# Mutating a minibinder against the flagellar assembly factor FliW

The starting design was a helical minibinder of 70 residues, modelled against the flagellar assembly factor FliW from Bacillota. All structures and binding effects described here were computed, not measured.

Target sequence: MKIESTRFGTLDVAPEQIIHFPHGIPGFLGEKAFVHLPHDENSPFSFLQSTAEADLSFLLIDPFSFIPEYEFVLSDEMAGELELSEENPPQVFLIGTVREKITDMTVNLLAPIVVNRNKSIGRQIILDKTEYSIRHKLFSEAKASETPEGGK

Starting binder: QNGGEFLAENSEFYSDRTQKFIEVLILPGLSEEEKQREVEEIAREATPEEVEFMRRFAERFGFAFIRLRQ

Predicted starting complex, target first:
Amino acid sequence: MKIESTRFGTLDVAPEQIIHFPHGIPGFLGEKAFVHLPHDENSPFSFLQSTAEADLSFLLIDPFSFIPEYEFVLSDEMAGELELSEENPPQVFLIGTVREKITDMTVNLLAPIVVNRNKSIGRQIILDKTEYSIRHKLFSEAKASETPEGGK
Amino acid sequence: QNGGEFLAENSEFYSDRTQKFIEVLILPGLSEEEKQREVEEIAREATPEEVEFMRRFAERFGFAFIRLRQ
Repeated sequence: MKIESTRFGTLDVAPEQIIHFPHGIPGFLGEKAFVHLPHDENSPFSFLQSTAEADLSFLLIDPFSFIPEYEFVLSDEMAGELELSEENPPQVFLIGTVREKITDMTVNLLAPIVVNRNKSIGRQIILDKTEYSIRHKLFSEAKASETPEGGK
Repeated sequence: QNGGEFLAENSEFYSDRTQKFIEVLILPGLSEEEKQREVEEIAREATPEEVEFMRRFAERFGFAFIRLRQ
């Protein structure tokens, strides 16, 4: 099928490249189908392009390439809705936000996008009971983790 | 060395020049040929240390099509 992208032009997309988001993405609840556009198999950077809205794309970051200790627990309900199984580990991405400088890029650790690639189902999940930052600087200096100590 | 450690340990190299290099690689809108041309222009005025950082960055993060001379 063909889709339009302001950033990528007209794309010829195989059906298996489309990821369905039954609940949309927070802030874009009407957008239910996206294409994952990898740079390269080894790149931790990629894009999620709306199939319906040419101007809507998200910069995606592989969290484990930068924060190997990144972890979270999916509830049984969430794992069931994503049709996940132990044989098929989920794919995880973070949305990156670039403002003025690329080294000011932040990633939302609190809200990973979780994808079942075999079922082509995705969902952005808001983590509970974690202190992960919504604006973690990817290019930060060697400082304490973005998981604050719970101190206030 | 994981990517987060690489970025943190090399923060002294985040000049305006190297930030432009990173933007060219990561942000969409340019073909590989266009990226290579832009990167060559940036590298022409970069210090040897900046060029080495740029080469390591491209290799570390999967931009193997980038070739830097010097």

Target residues carry the label FliW throughout, and all others belong to the binder. In helix 1, L7 lay against FliW F66, L138 and F139. Helix 2 ran past FliW I102, surrounding it with Q19, I22, E23 and L27, while I26 met FliW F45 and L59. F61 in helix 4 and F63 in the following loop also reached FliW F45. Each candidate was made from, and compared with, the best design so far, called the template.

## 1. N2Y, S11K and F61V

The loop residues N2 and S11 touched FliW P68 and E141, respectively, and F61 rested on FliW P44, F45 and F66. Together, N2Y, S11K and F61V were predicted to destabilize the complex greatly. No reliable binding pose emerged. Removing a ring from an aromatic cluster was a plausible cause, though its effect was not isolated.

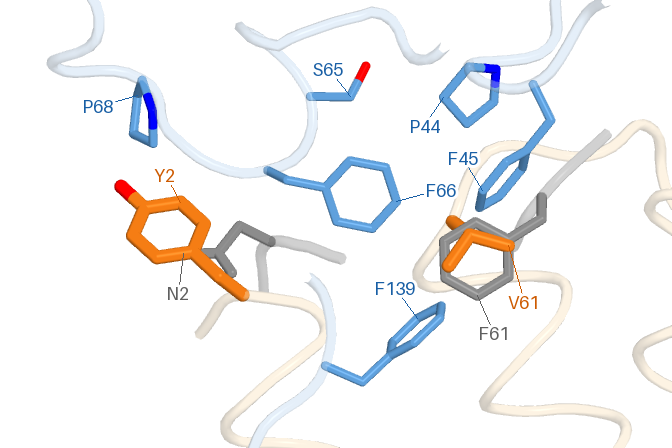
F61V and N2Y near FliW P44, F45, F66 and P68, with old side chains gray, new ones orange and target residues blue. Dashes in these pictures mark polar contacts in a single prediction; the text follows the consensus of the predictions, so the two can differ.

## 2. G3I

In helix 1, G3 made a backbone-to-backbone hydrogen bond with FliW S65. Severe destabilization was predicted for G3I, and the binder could not be placed with confidence. Glycine probably allowed a close approach that a branched side chain obstructed.

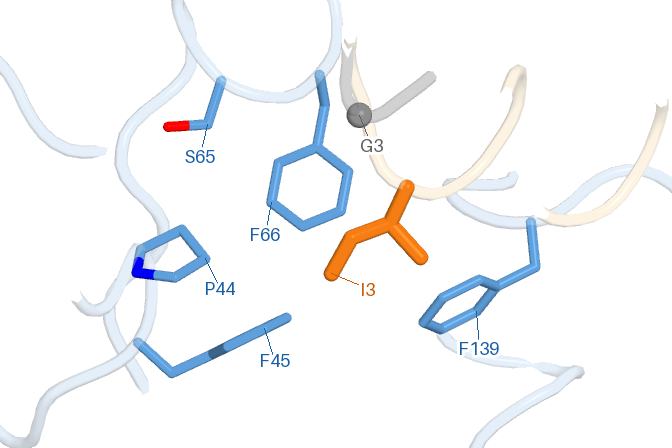
G3I beside FliW S65 and F66.

## 3. Y14W

Y14W enlarged a loop aromatic that leaned on FliW T103 and F139. The mutation was predicted to destabilize the complex. Tryptophan kept the same partners, and the I26 backbone gained a hydrogen bond to FliW H39, so the contacts did not explain the result.

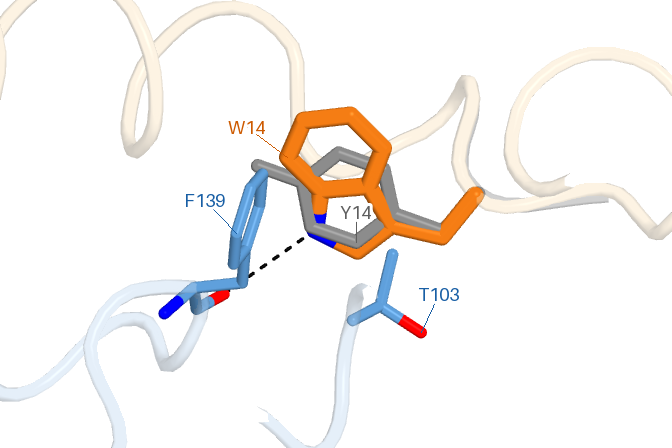
Y14W with FliW T103 and F139.

## 4. L25A

L25, in helix 2, only grazed FliW H39. Shortening it through L25A was predicted to destabilize the complex sharply, leaving its arrangement uncertain. With so little target contact to lose, the leucine may have mattered mainly to the binder's own fold.

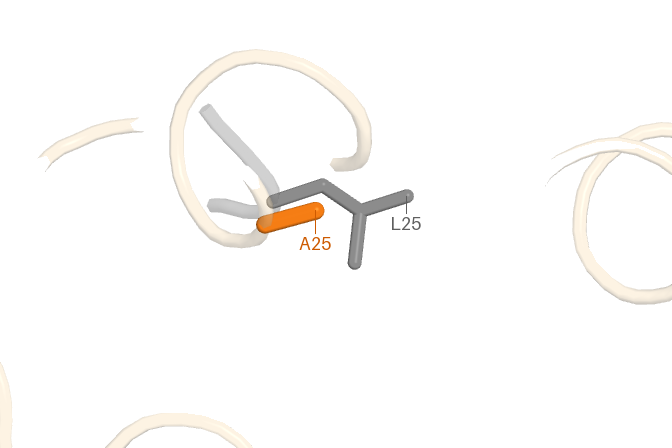
L25A, with no target residue near enough to be drawn.

## 5. Y14I, E23R and I26V

Y14 contacted FliW T103 and F139, E23 met FliW I102, and I26 covered FliW F45 and L59. The combination of Y14I, E23R and I26V brought a large predicted destabilization.

R23 retained its contact and formed hydrogen bonds to the backbone of FliW R99 and E100. However, I14 merely brushed FliW T103, V26 fell short of FliW L59, and L7 and I22 lost some packing. The hydrophobic losses likely outweighed the new bonds.

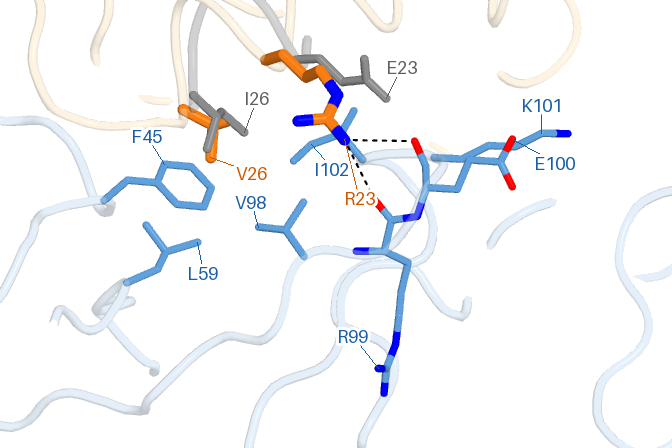
I26V and E23R among FliW F45, L59, R99, E100 and I102.

## 6. L27A

At the end of helix 2, L27 sat against FliW I102. L27A was predicted to destabilize the complex heavily, and no dependable pose was found. Alanine was presumably too short to help bury the target's isoleucine.

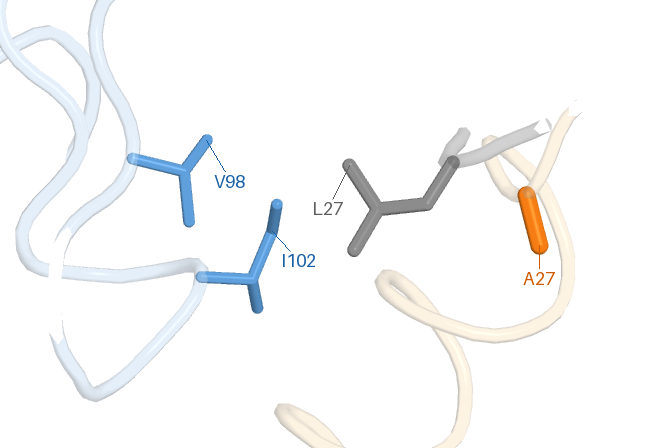
L27A laid onto the template's pose, near FliW V98 and I102.

## 7. I22M

I22M replaced a helix 2 residue that touched FliW I102 and F139. It was predicted to stabilize the complex, and this candidate became the template. M22 kept those partners, while I26 now reached FliW I102 too. Flexible, unbranched methionine may have let the neighboring hydrophobic groups settle together more closely.

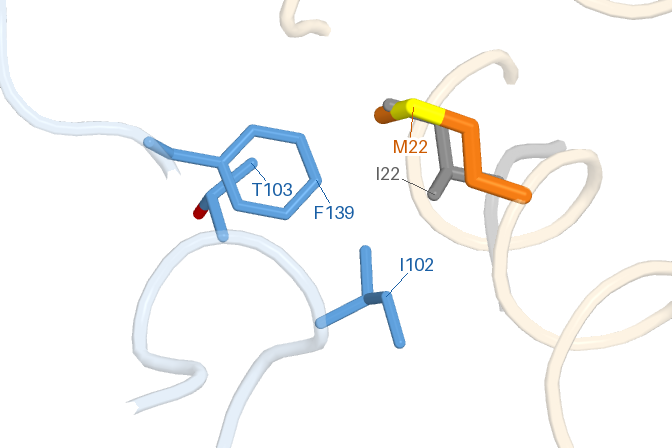
I22M next to FliW I102, T103 and F139.

## 8. L7A, G62H and F63L

L7 nestled among FliW F66, L138 and F139. In the loop after helix 4, G62 skimmed FliW D40, N42 and S43, and F63 met FliW H39 and F45. Introducing L7A, G62H and F63L was predicted to destabilize the complex.

H62 lay against FliW N42 and S43, and L63 kept the old partners, but A7 reached only FliW F139. Poorer hydrophobic coverage at position 7 was one possible cause, inseparable here from the loop changes.

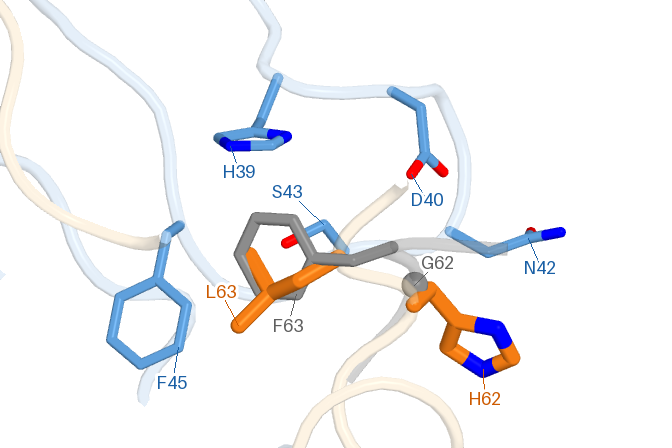
F63L and G62H near FliW H39, N42, S43 and F45.

## 9. E23Y

E23 flanked FliW I102 from helix 2. E23Y was predicted to destabilize the complex strongly. The binder's position became uncertain, perhaps because a rigid, bulky ring fitted poorly beside this target loop.

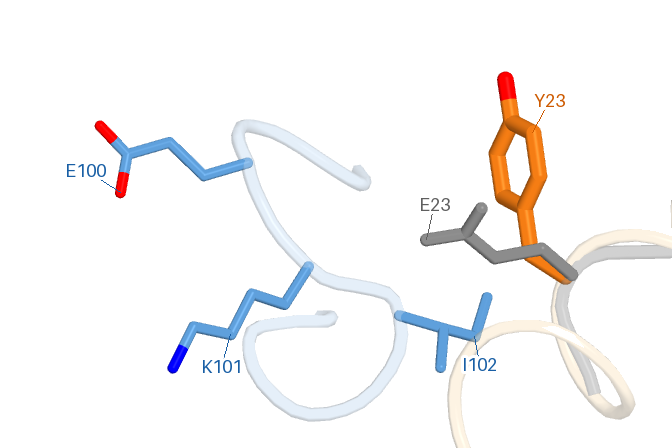
E23Y overlaid on the template's pose, with FliW E100, K101 and I102.

## 10. Q19N

Q19, in helix 2, lay along FliW K101, I102 and T103 and made a hydrogen bond to that threonine. Q19N, which shortened the side chain by a methylene group, was predicted to stabilize the complex and joined I22M in the template.

N19 preserved these interactions and added hydrogen bonds to the backbone of FliW I102 and T103. The shorter amide probably matched the loop's spacing better. Elsewhere, the L27 and G29 backbones bonded to FliW R7 and L27 reached FliW V98, although E23, I26 and P28 gave up some packing.

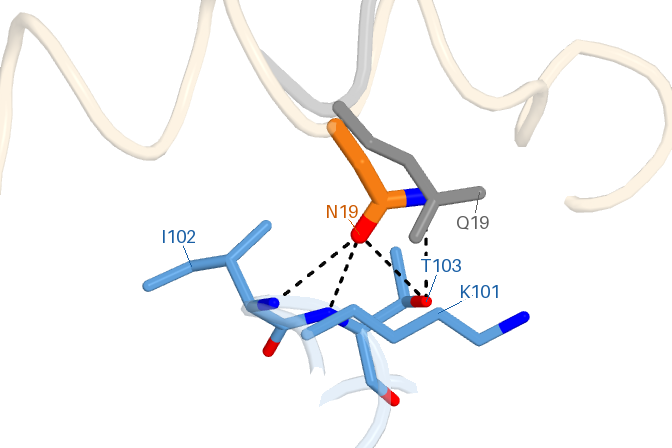
Q19N against FliW K101, I102 and T103.

## 11. N2S

Near the amino terminus, N2 touched FliW P68. N2S left the predicted stability essentially unchanged and was not kept. Serine held the same contact, G4 gained a backbone hydrogen bond with FliW F66, and A8 traded FliW A142 for FliW E141. Either small polar residue appeared adequate.

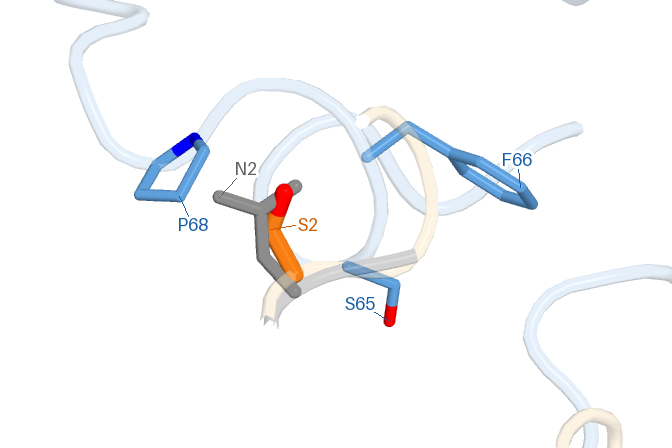
N2S near FliW S65, F66 and P68.

## 12. N19Q, K35L and F63L

N19 bonded to FliW I102 and T103, K35 in helix 3 made a hydrogen bond to FliW H39, and F63 contacted FliW H39 and F45. N19Q, K35L and F63L were together predicted to destabilize the complex greatly, with no trustworthy pose. Undoing Q19N likely contributed, and a leucine side chain at position 35 could not form hydrogen bonds, but each mutation's share was unknown.

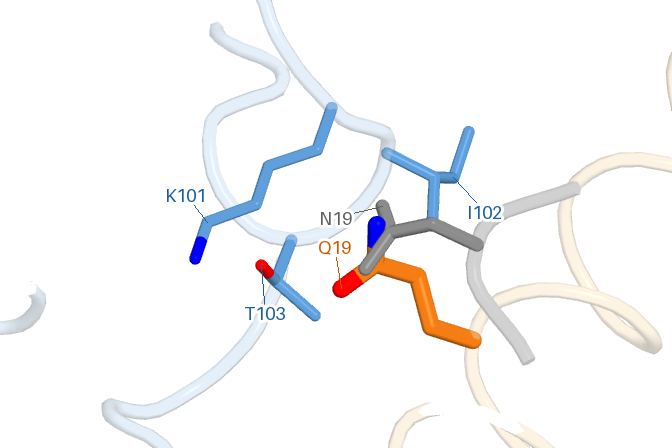
N19Q with FliW K101, I102 and T103.

## 13. L7I, A8R and I26L

L7 met FliW F66, L138 and F139, while A8 touched FliW A142 and shared a backbone hydrogen bond with it. I26 contacted FliW F45 and I102, its backbone bonding to FliW H39. Severe destabilization was predicted for L7I, A8R and I26L, and the binder lacked a clear placement. Leucine and isoleucine branch differently, so shape may have mattered, as may the bulky, charged arginine.

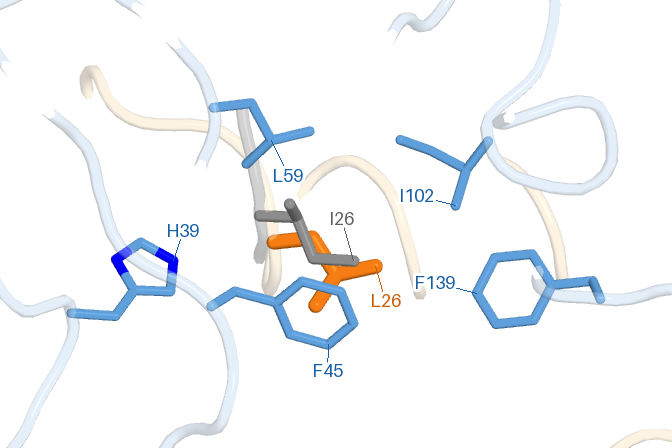
I26L amid FliW H39, F45, L59 and I102.

## 14. N2S, P28E and A64G

Among these loop residues, N2 rested on FliW P68, P28 lightly brushed FliW R7 and H39, and A64 had no persistent target contact. N2S, P28E and A64G were predicted to stabilize the complex, and all three entered the template.

S2 still met FliW P68, whereas E28 and G64 did not consistently touch the target. G4 gained a backbone hydrogen bond with FliW F66, and E23 lay against FliW I102 and bonded to its backbone, although A8 and G29 lost interactions. Since N2S alone had been neutral, the other mutations may have helped indirectly by freeing the loops, but neither was tested separately.

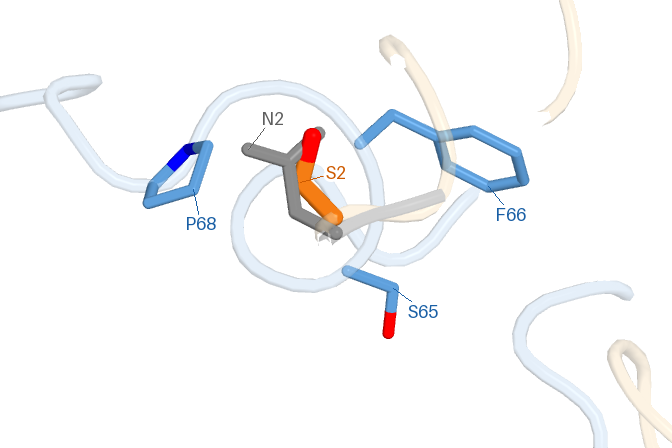
N2S beside FliW S65, F66 and P68.

## 15. K35G

From helix 3, K35 formed a hydrogen bond to FliW H39. A large destabilization was predicted for K35G. Glycine made no lasting target contact, though I26 regained FliW L59. Both the missing bond and glycine's tendency to weaken helices could have contributed.

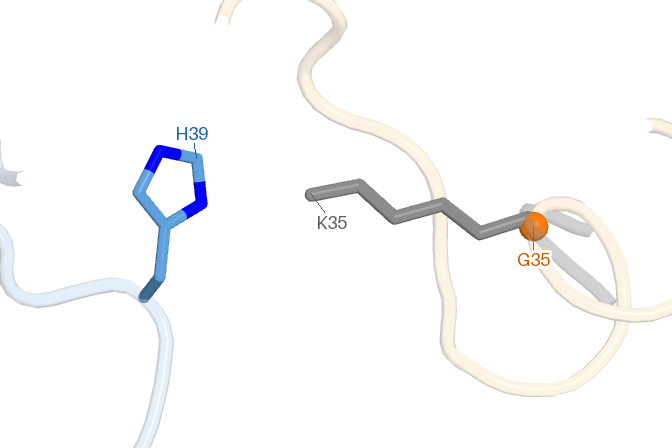
K35G and FliW H39.

## 16. N19E, I26D and G29Y

N19 bonded to FliW I102 and T103, I26 bridged FliW F45 and I102, and the loop residue G29 grazed FliW R7 and F8. Combining N19E, I26D and G29Y was predicted to destabilize the complex drastically. No convincing pose resulted. Possible causes included losing the amide's hydrogen bond donor at position 19 and burying a charge at position 26.

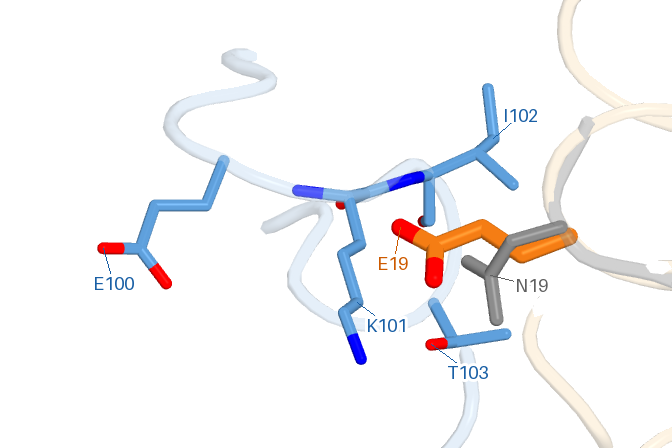
N19E placed on the template's pose, near FliW K101, I102 and T103.

## 17. K35Y

K35Y put an aromatic residue in place of the helix 3 lysine bonded to FliW H39. It was predicted to destabilize the complex. Tyrosine also bonded to that histidine, and I26 gained FliW L59 and M105, but E23 lost its hold on FliW I102 and L27 left FliW L59. The bond alone seemed insufficient, and lysine's flexibility or charge may also have mattered.

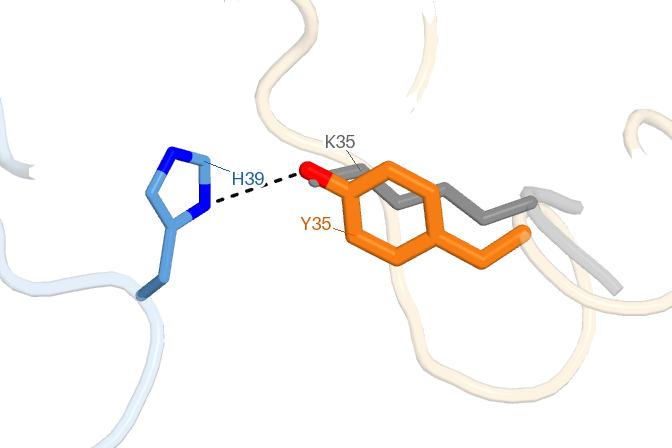
K35Y next to FliW H39.

## 18. F63D

The loop residue F63 lay against FliW H39 and F45. Destabilization was predicted for F63D. Aspartate only skimmed FliW D40, and new contacts from S11 to FliW E141 and from F57 to FliW F139 apparently did not compensate. The likely cost was exchanging aromatic packing for a negative charge near another aspartate.

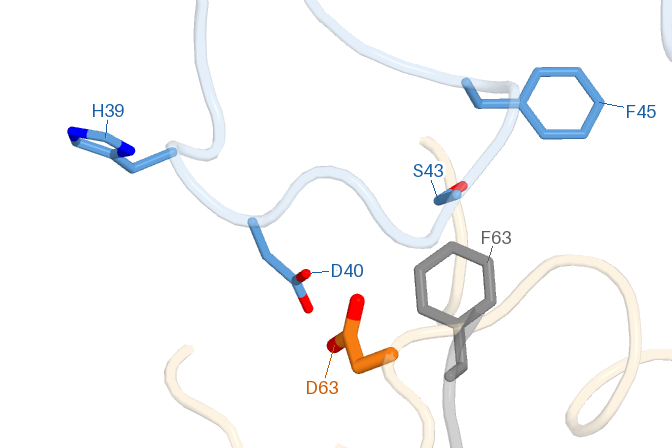
F63D among FliW H39, D40, S43 and F45.

## What FliW wants from a binder

Candidate 14 was the best design overall. Its mutations N2S, Q19N, I22M, P28E and A64G were together predicted to stabilize the complex greatly relative to the start.

Final binder: QSGGEFLAENSEFYSDRTNKFMEVLILEGLSEEEKQREVEEIAREATPEEVEFMRRFAERFGFGFIRLRQ

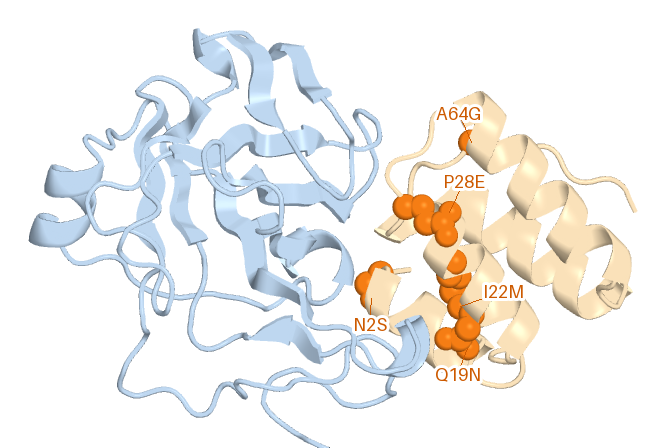
The final complex, with FliW pale blue, the binder pale orange and side chains that differ from the start as orange spheres.

The predictions favored hydrophobic coverage of FliW F45, F66, I102 and F139, supplied by the aliphatic L7, M22, I26 and L27 and the aromatic Y14, F61 and F63. Single mutations supported tyrosine over tryptophan at 14, methionine over isoleucine at 22, leucine over alanine at 27 and phenylalanine over aspartate at 63. Evidence for L7, I26 and F61 came only from contacts and combined mutations.

Around this surface, the predictions favored closely fitted hydrogen bonds: glycine at 3 against the backbone of FliW S65, a short amide at 19 for FliW I102 and T103, and lysine at 35 for FliW H39. D16 also formed a salt bridge with FliW K101, although it was never varied.

The predictions argued against bulk at 3, tyrosine at 23, glycine or tyrosine at 35, and trimming hydrophobic side chains, even one such as L25 that scarcely reached the target.